# Shaping a minibinder against a bacterial DUF3237 protein

The target was a bacterial DUF3237 domain-containing protein, and the sequence used may be just one domain of it: MKTILSVLVFLTLKTTIASTTIPKLEHLGTLEFEMAGFYLVDKYKSISDFGPGKIIFNDGGSGKVKVCNEYSDFIANDTQTIALKVTCELIMSDNTALYLEYYGRIVPDKNWGKNIESAKNLVKNDGIQNWFTGISLRTTSKKYGYLNNLLLLGKGKKLRVPSKDRKGIVSYDLFKANY

The starting design was a 70-residue minibinder: RRVYLPAGLMSIYLRFKRWLRKFDGPSPLADLTDDEIADRFLETHPDLDRDDVKLIIRFFDDNGFIRRRR

Here is the predicted structure of the unmutated complex.
């Protein structure tokens, strides 16, 4: 008697994949500027001045813009991606300096032109397909000195094109990635 | 050397830039004065101030974006 009932054993293989982890984002605050003026470098490139402006951290710390400049490069095509480079000097509420610079891309969507013609804000899915920046900071602030060790992510919130009747606005939510 | 424009003119600048892209081939603007170009732009943009439009036309012309007949 040697016939053992064939039990169908389902071999469960746990495949442990050496994982690609998704970094977790922590909201830190907001960055907002008014547009002051601009000039052209050439057909595709412009320089814009920003001011006034502010950074506000969730813990209540703040800074005011002294000077900001944006170098913009428009890639000629129907959707016209905007490559941007911004440098700013701010004075924090503790009277310390904060320098920031960021690089980014604004990818227009199909409503970009329509919203400019009708003086509407440019936002995610209504003028803007994608808008992110990488932000580097330098500060002597004791409270915010930990930011010197970080590369922040800026997510574009709102772009308002200025007119004689409306101030221009550029605003971001600021995040750090937790390692 | 660069002509600086206040931010209040950015809407007109972007709208004029978009309007210029509608022309195919040789520019129909080549033989027009600034006033004639302003008249044509204002036909479809009657909400805009004429003096501001002329500043934008001058700005584009000074930067070589309007091909004038020679």
């Amino acid at each position: 008697m040697k016939t053992i009932l064939s039990v169908l054993v389902f071999l469960t293989l746990k495949t442990t994949i050496a994982s690609t982890t998704i970094p977790k984002l922590e909201h830190l605050g907001t960055l907002e500027f008014e547009m002051a003026g601009f000039y052209l470098v050439d057909k595709y490139k412009s320089i814009s001045d920003f001011g006034p402006g502010k950074i506000i951290f969730n813990d209540g710390g703040s800074g005011k813009v002294k000077v900001c400049n944006e170098y913009s490069d428009f890639i000629a095509n129907d959707t016209q991606t905007i490559a941007l480079k911004v440098t700013c000097e701010l004075i924090m509420s503790d009277n310390t300096a904060l320098y920031l610079e960021y690089y980014g891309r604004i990818v227009p969507d199909k409503n970009w032109g329509k919203n400019i013609e009708s003086a509407k804000n440019l936002v995610k899915n209504d003028g803007i397909q994608n808008w992110f920046t990488g932000i580097s900071l330098r500060t002597t602030s004791k409270k915010y000195g930990y930011l010197n060790n970080l590369l922040l992510l800026g997510k574009g919130k709102k772009l308002r094109v200025p007119s004689k009747d409306r101030k221009g606005i550029v605003s971001y939510d600021l995040f750090k990635a937790n390692y | 050397r660069r002509v600086y424009l206040p931010a209040g003119l950015m809407s007109i600048y972007l709208r004029f830039k978009r309007w210029l892209r509608k022309f195919d081939g040789p520019s129909p603007l080549a033989d027009l004065t600034d006033d004639e170009i302003a008249d044509r732009f204002l036909e479809t943009h009657p909400d805009l101030d004429r003096d501001d439009v002329k500043l934008i036309i001058r700005f584009f012309d000074d930067n070589g974006f309007i091909r004038r007949r020679r």

The structures and binding effects described here, however believable, were all computed rather than measured.

The binder met the target with its N-terminal loop and first helix. In the loop, Y4 and L5 lay along the target strand carrying G37 and F38. From helix 1, A7, M10, Y13 and L14 covered a largely hydrophobic surface formed by the target's M35, F38, L40, I116, V161 and P162, while R15 and R18 made salt bridges with the target's E117. Further along the binder, H45 hydrogen-bonded to that same glutamate, D52 paired with the target's K164, and F59, N63 and F65 gathered around the target's L40.

Each candidate was made from the best design so far, the incumbent, and compared with it. Mutations always refer to the binder.

1. Y4M + F65E was predicted to weaken binding. The binder's Y4 had hydrogen-bonded to the target's D49 and the backbone of G37; methionine still rested on the strand but made neither bond. In the C-terminal loop, E65 gained a salt bridge with the target's K43 but gave up the phenylalanine's contact with L40. The binder also lost A7's backbone bond to the target's A36 and the polar links from R15 and H45 to the target's E117. The new charge pair apparently could not offset all this, and the starting design stayed.

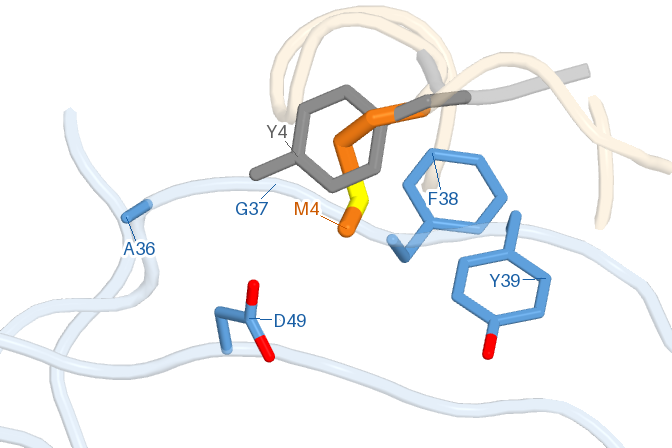
Y4M beside the target's G37, F38, Y39 and D49, with the old side chain in gray, the new one in orange and target residues in blue. In every panel, a dashed line is a polar contact in that particular model; a bond that most other predictions lack is treated as absent in the text.

2. S11T + Y13I gave a much poorer predicted binder, with no reliable placement on the target. Both positions lie in helix 1, where S11 had made a backbone hydrogen bond with the target's P162 and Y13 had covered the target's F38 and L40. Threonine and isoleucine branch close to the backbone, which tends to suit helices less well, and isoleucine lacks the ring's reach. Either could have been responsible.

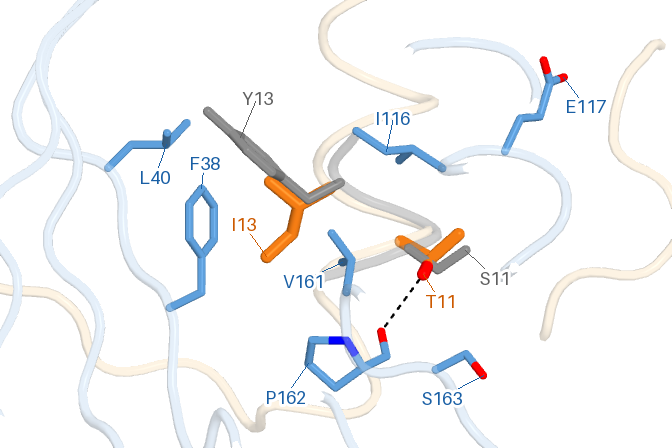
S11T + Y13I near the target's F38, L40, P162 and S163.

3. L5E + A7G was predicted to weaken binding sharply, and the complex could not be modelled with confidence. The binder's L5 had leaned on the target's F38, and A7, early in helix 1, had nestled against the target's M35, A36 and P162. The pair put a charge beside an aromatic ring, removed a well-placed methyl group and probably loosened the helix. This candidate could not separate those effects.

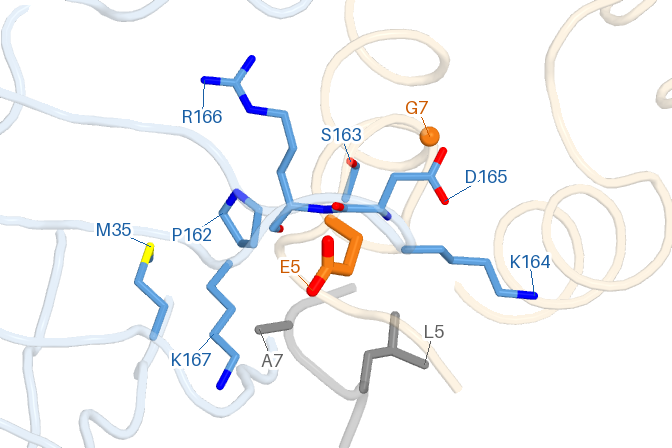
L5E + A7G, laid onto the earlier design's pose, near the target's M35, P162, S163 and K164.

4. With L9Q + H45R + D52E, the design was again a far poorer predicted binder and had no dependable pose. In the incumbent, L9 only grazed the target's F38, H45 hydrogen-bonded to the target's E117, and D52 in helix 3 paired with the target's K164. Arginine and glutamate look like reasonable partners for those charges, but their extra length may have spoiled the geometry. The old contacts did not single out a cause.

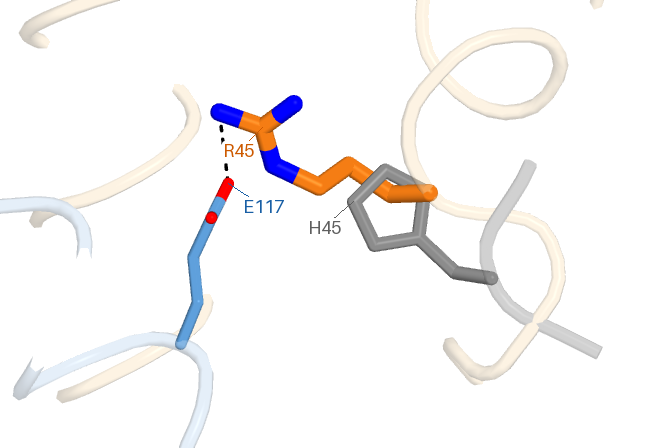
H45R beside the target's E117.

5. L5E alone was enough to weaken predicted binding drastically, leaving no trustworthy pose. The binder's L5 had both formed a backbone hydrogen bond with the target's F38 and packed against it. Glutamate can make the same backbone bond, so the likely trouble was a carboxylate replacing a greasy side chain next to the ring. This mutation could account for candidate 3 without any help from A7G.

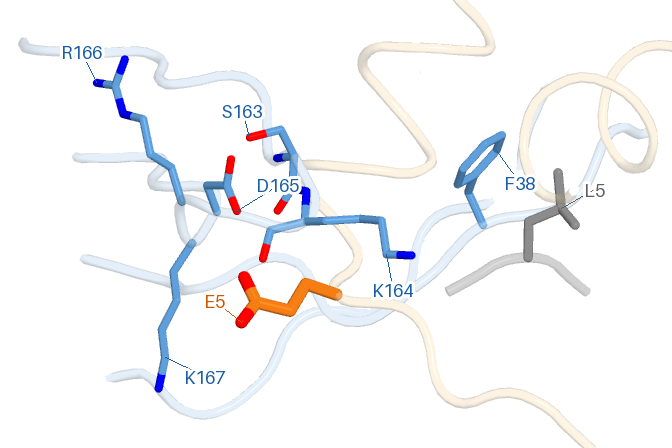
L5E, laid onto the earlier design's pose, with the target's F38 and the stretch from S163 to K167.

6. Y4S + R15A also produced a much poorer predicted binder that could not be placed reliably. Serine keeps a hydroxyl but is probably too short to reach the target's D49 or cover G37 and F38 as the tyrosine had. In helix 1, alanine removed R15's salt bridge with the target's E117 and the long side chain that had lain against I116. Two separate footholds were trimmed at once, so the cost of each was unknown.

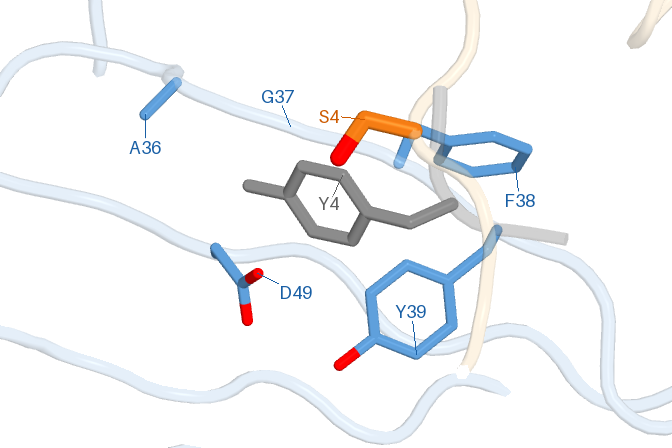
Y4S beside the target's G37, F38, Y39 and D49.

7. L5F + M10F + K17Q was predicted to strengthen binding. The binder's F5 kept the backbone bond and packing with the target's F38 and extended to L40. F10 held the methionine's contacts with the target's M35, F38 and P162, though not V161. In helix 1, K17 had hardly engaged the target, whereas Q17 hydrogen-bonded to the backbone of the target's K43 and settled against Y44 and F74. Nearby, the binder's Y13 gained a bond to the same backbone and L14 reached the target's F74. Fuller coverage of the hydrophobic surface plausibly helped, though no single mutation could be credited. All three were carried forward in the new incumbent.

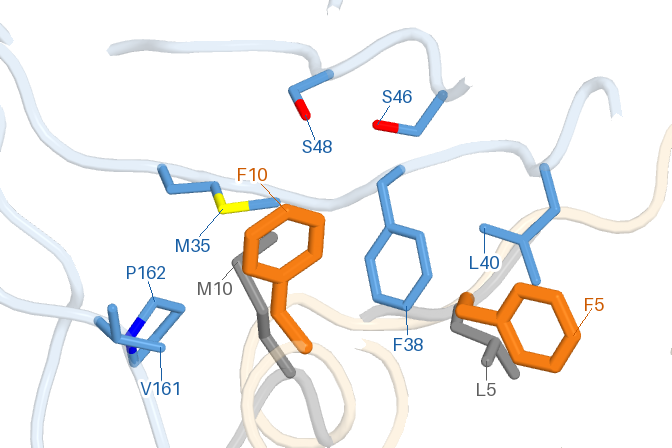
L5F and M10F among the target's M35, F38, L40, V161 and P162.

8. F65Y left predicted binding essentially unchanged. In the incumbent, this loop phenylalanine now rested on the target's D42 and K43, and tyrosine did the same. The added hydroxyl seemed to be tolerated at this polar edge without finding a partner. The incumbent kept F65.

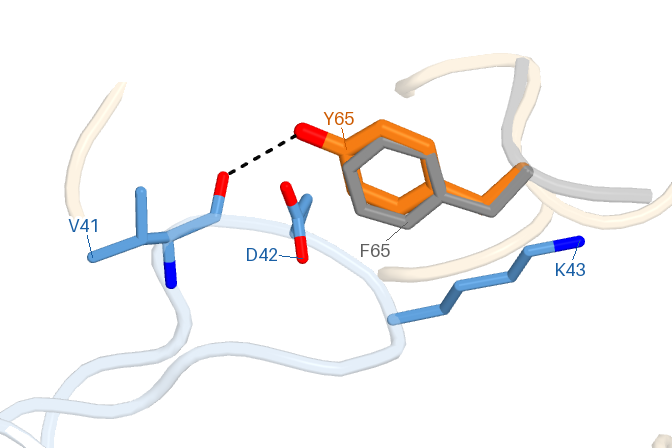
F65Y next to the target's V41, D42 and K43.

9. Q17R + F65Y made a better predicted binder. Arginine did not reproduce the glutamine's hydrogen bond in this model, but it packed along the target's K43 as well as Y44 and F74, while Y65 stayed on the target's D42 and K43. The gain came even though the binder's Y4 and G8 lost bonds to the target backbone. Since F65Y alone had been neutral, arginine was the likelier contributor, perhaps because its flat guanidinium group suits aromatic neighbours better than either glutamine or the original lysine. Both mutations joined the incumbent.

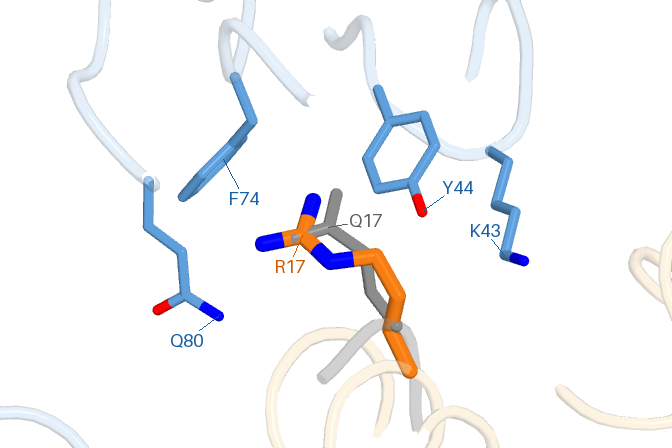
Q17R beside the target's K43, Y44, F74 and Q80.

10. R2W + R17Q was predicted to weaken binding. Near the N-terminus, the binder's R2 had rested on the target's Y39, and tryptophan moved to V41 and I47 instead. Q17 recovered its bond to the backbone of the target's K43 but lost the arginine's packing there. The binder's V3 and G8 gained backbone bonds too, so extra hydrogen bonds were no guarantee of a better prediction. The result fitted a preference for arginine at position 17, although R2W may have contributed. Neither mutation was kept.

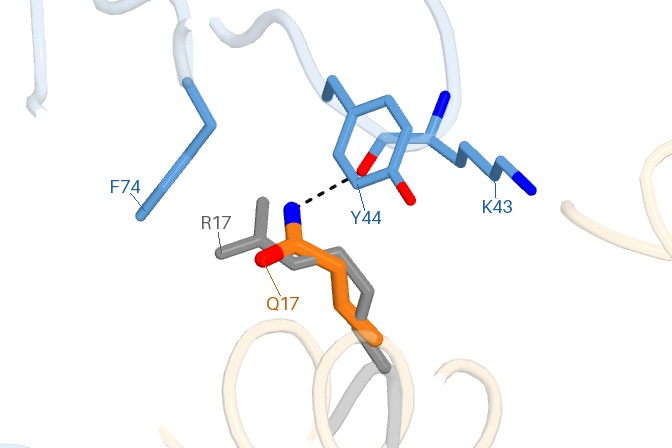
R17Q beside the target's K43, Y44 and F74.

11. R2L + Y4F + L14A yielded a far poorer predicted binder. L2 kept contact with the target's Y39 and added V41, while F4 stayed on the target's G37 and Y39 but slipped off F38. The most conspicuous change was in helix 1: L14 had sat among the target's F74, I116 and V161, and alanine only brushed I116. The binder's A7 also lost its backbone bond to the target's A36. An unfilled hydrophobic hollow was a plausible cause, but L14A was never tried alone.

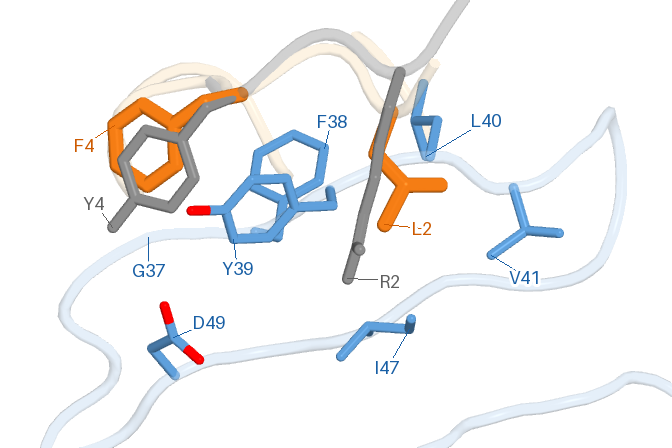
R2L and Y4F along the target's G37, F38, Y39, V41 and I47.

12. D52M weakened predicted binding by a large margin. By this stage the binder's D52 only skimmed the target's K164, and methionine made no lasting contact, so the direct contacts did not explain the size of the drop. Elsewhere, the binder's R15 lost its salt bridge and H45 its hydrogen bond with the target's E117. The aspartate may have helped hold the binder's own shape or balance nearby positive charge. It stayed in the incumbent.

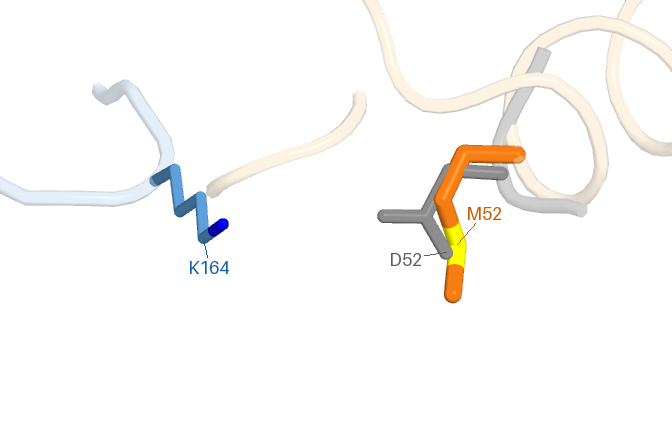
D52M near the target's K164.

13. F5I + A7E + R15A was a much poorer predicted binder, with no credible pose. Isoleucine removed the ring that had spanned the target's F38 and L40. Glutamate brought bulk and charge to the alanine's snug spot against the target's M35, A36 and P162. R15A once more deleted a salt bridge with the target's E117. Any of these could have hurt, and none was isolated.

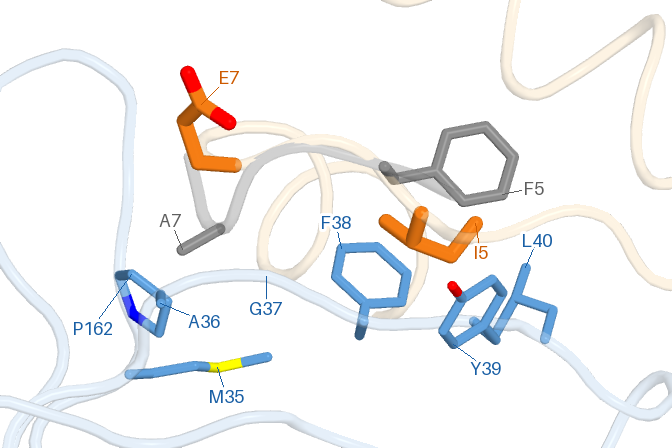
F5I and A7E, laid onto the earlier design's pose, near the target's M35, A36, F38, L40 and P162.

14. F59W was predicted to strengthen binding. From helix 3, the phenylalanine had touched the target's L40 and D42; tryptophan kept both and reached K43 as well. Some distance away, the binder's Y4 regained its hydrogen bonds to the target's D49 and the backbone of G37. The broader ring probably filled this edge of the interface better and may have settled the whole pose. This candidate became the incumbent.

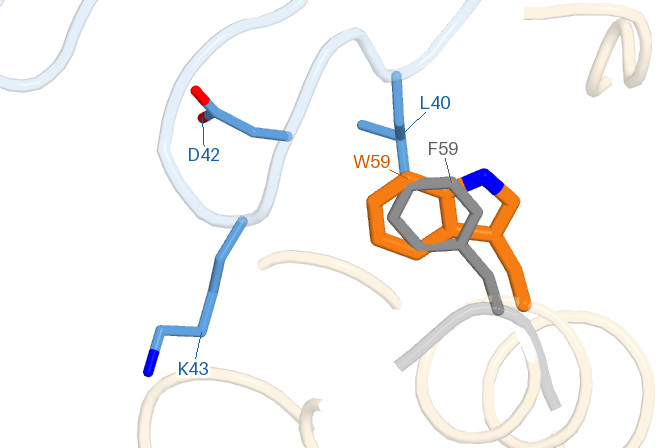
F59W against the target's L40, D42 and K43.

15. Y4F + F10I was predicted to weaken binding severely, and no convincing complex emerged. Phenylalanine lacks the hydroxyl with which the binder's Y4 could bond to the target's D49. Isoleucine placed a shorter, branched side chain in helix 1 where F10 had covered the target's M35, F38 and P162, and where the longer methionine had also fitted. Either loss might have unseated the binder, and the incumbent stood.

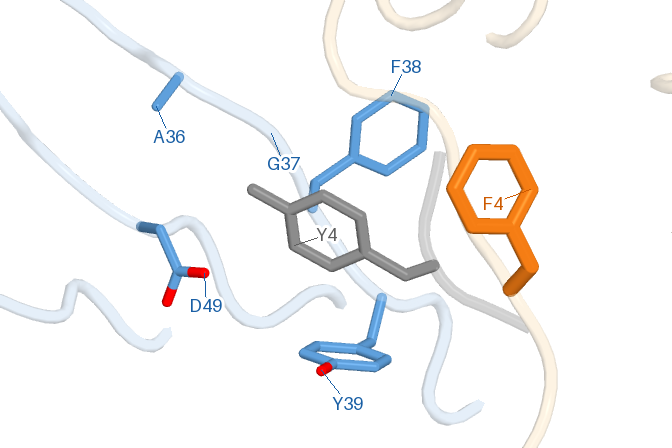
Y4F, laid onto the earlier design's pose, beside the target's G37, F38, Y39 and D49.

The best design overall was candidate 14, which differed from the start by L5F + M10F + K17R + F59W + F65Y. It was a far better predicted binder than the starting design, with a confidently modelled interface.

Its sequence was: RRVYFPAGLFSIYLRFRRWLRKFDGPSPLADLTDDEIADRFLETHPDLDRDDVKLIIRWFDDNGYIRRRR

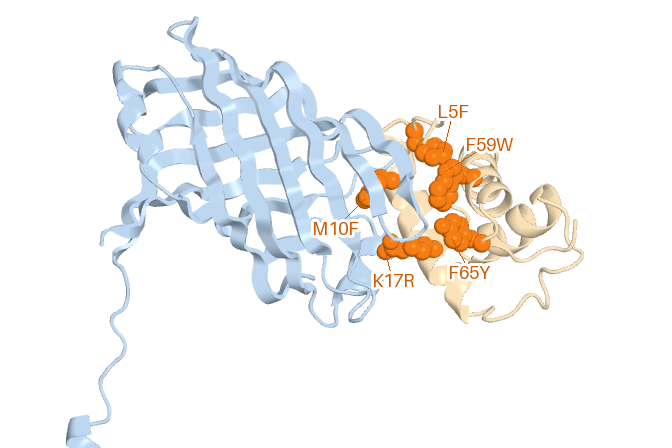
The final complex, with the target in pale blue, the binder in pale orange and the side chains that differ from the start as orange spheres.

For this target, the predictions favored a hydrophobic, ring-rich face centred on the target's F38 and L40. On the binder, that meant phenylalanine at 5 and 10, tyrosine at 13, a small alanine at 7, and leucine at 14 to fill the space by the target's F74, I116 and V161. Backbone hydrogen bonds from binder positions 5, 7 and 11 pinned this face in place. Along the target's stretch from D42 to Y44, the predictions favored large side chains: arginine at 17, tryptophan at 59 and an aromatic ring at 65. At the polar rim, the best design retained Y4 for the target's D49 and R15 and H45 for the target's E117, while the binder's own D49 paired with the target's K164.

The clearest things to avoid, each predicted to be very costly on its own, were glutamate at binder position 5 and methionine in place of D52, even though that aspartate hardly touched the target. Replacing Y4, A7 or R15, shrinking L14, or putting β-branched residues at 10, 11 or 13 also accompanied poorer predicted binding, but only alongside other mutations, so those warnings are less certain.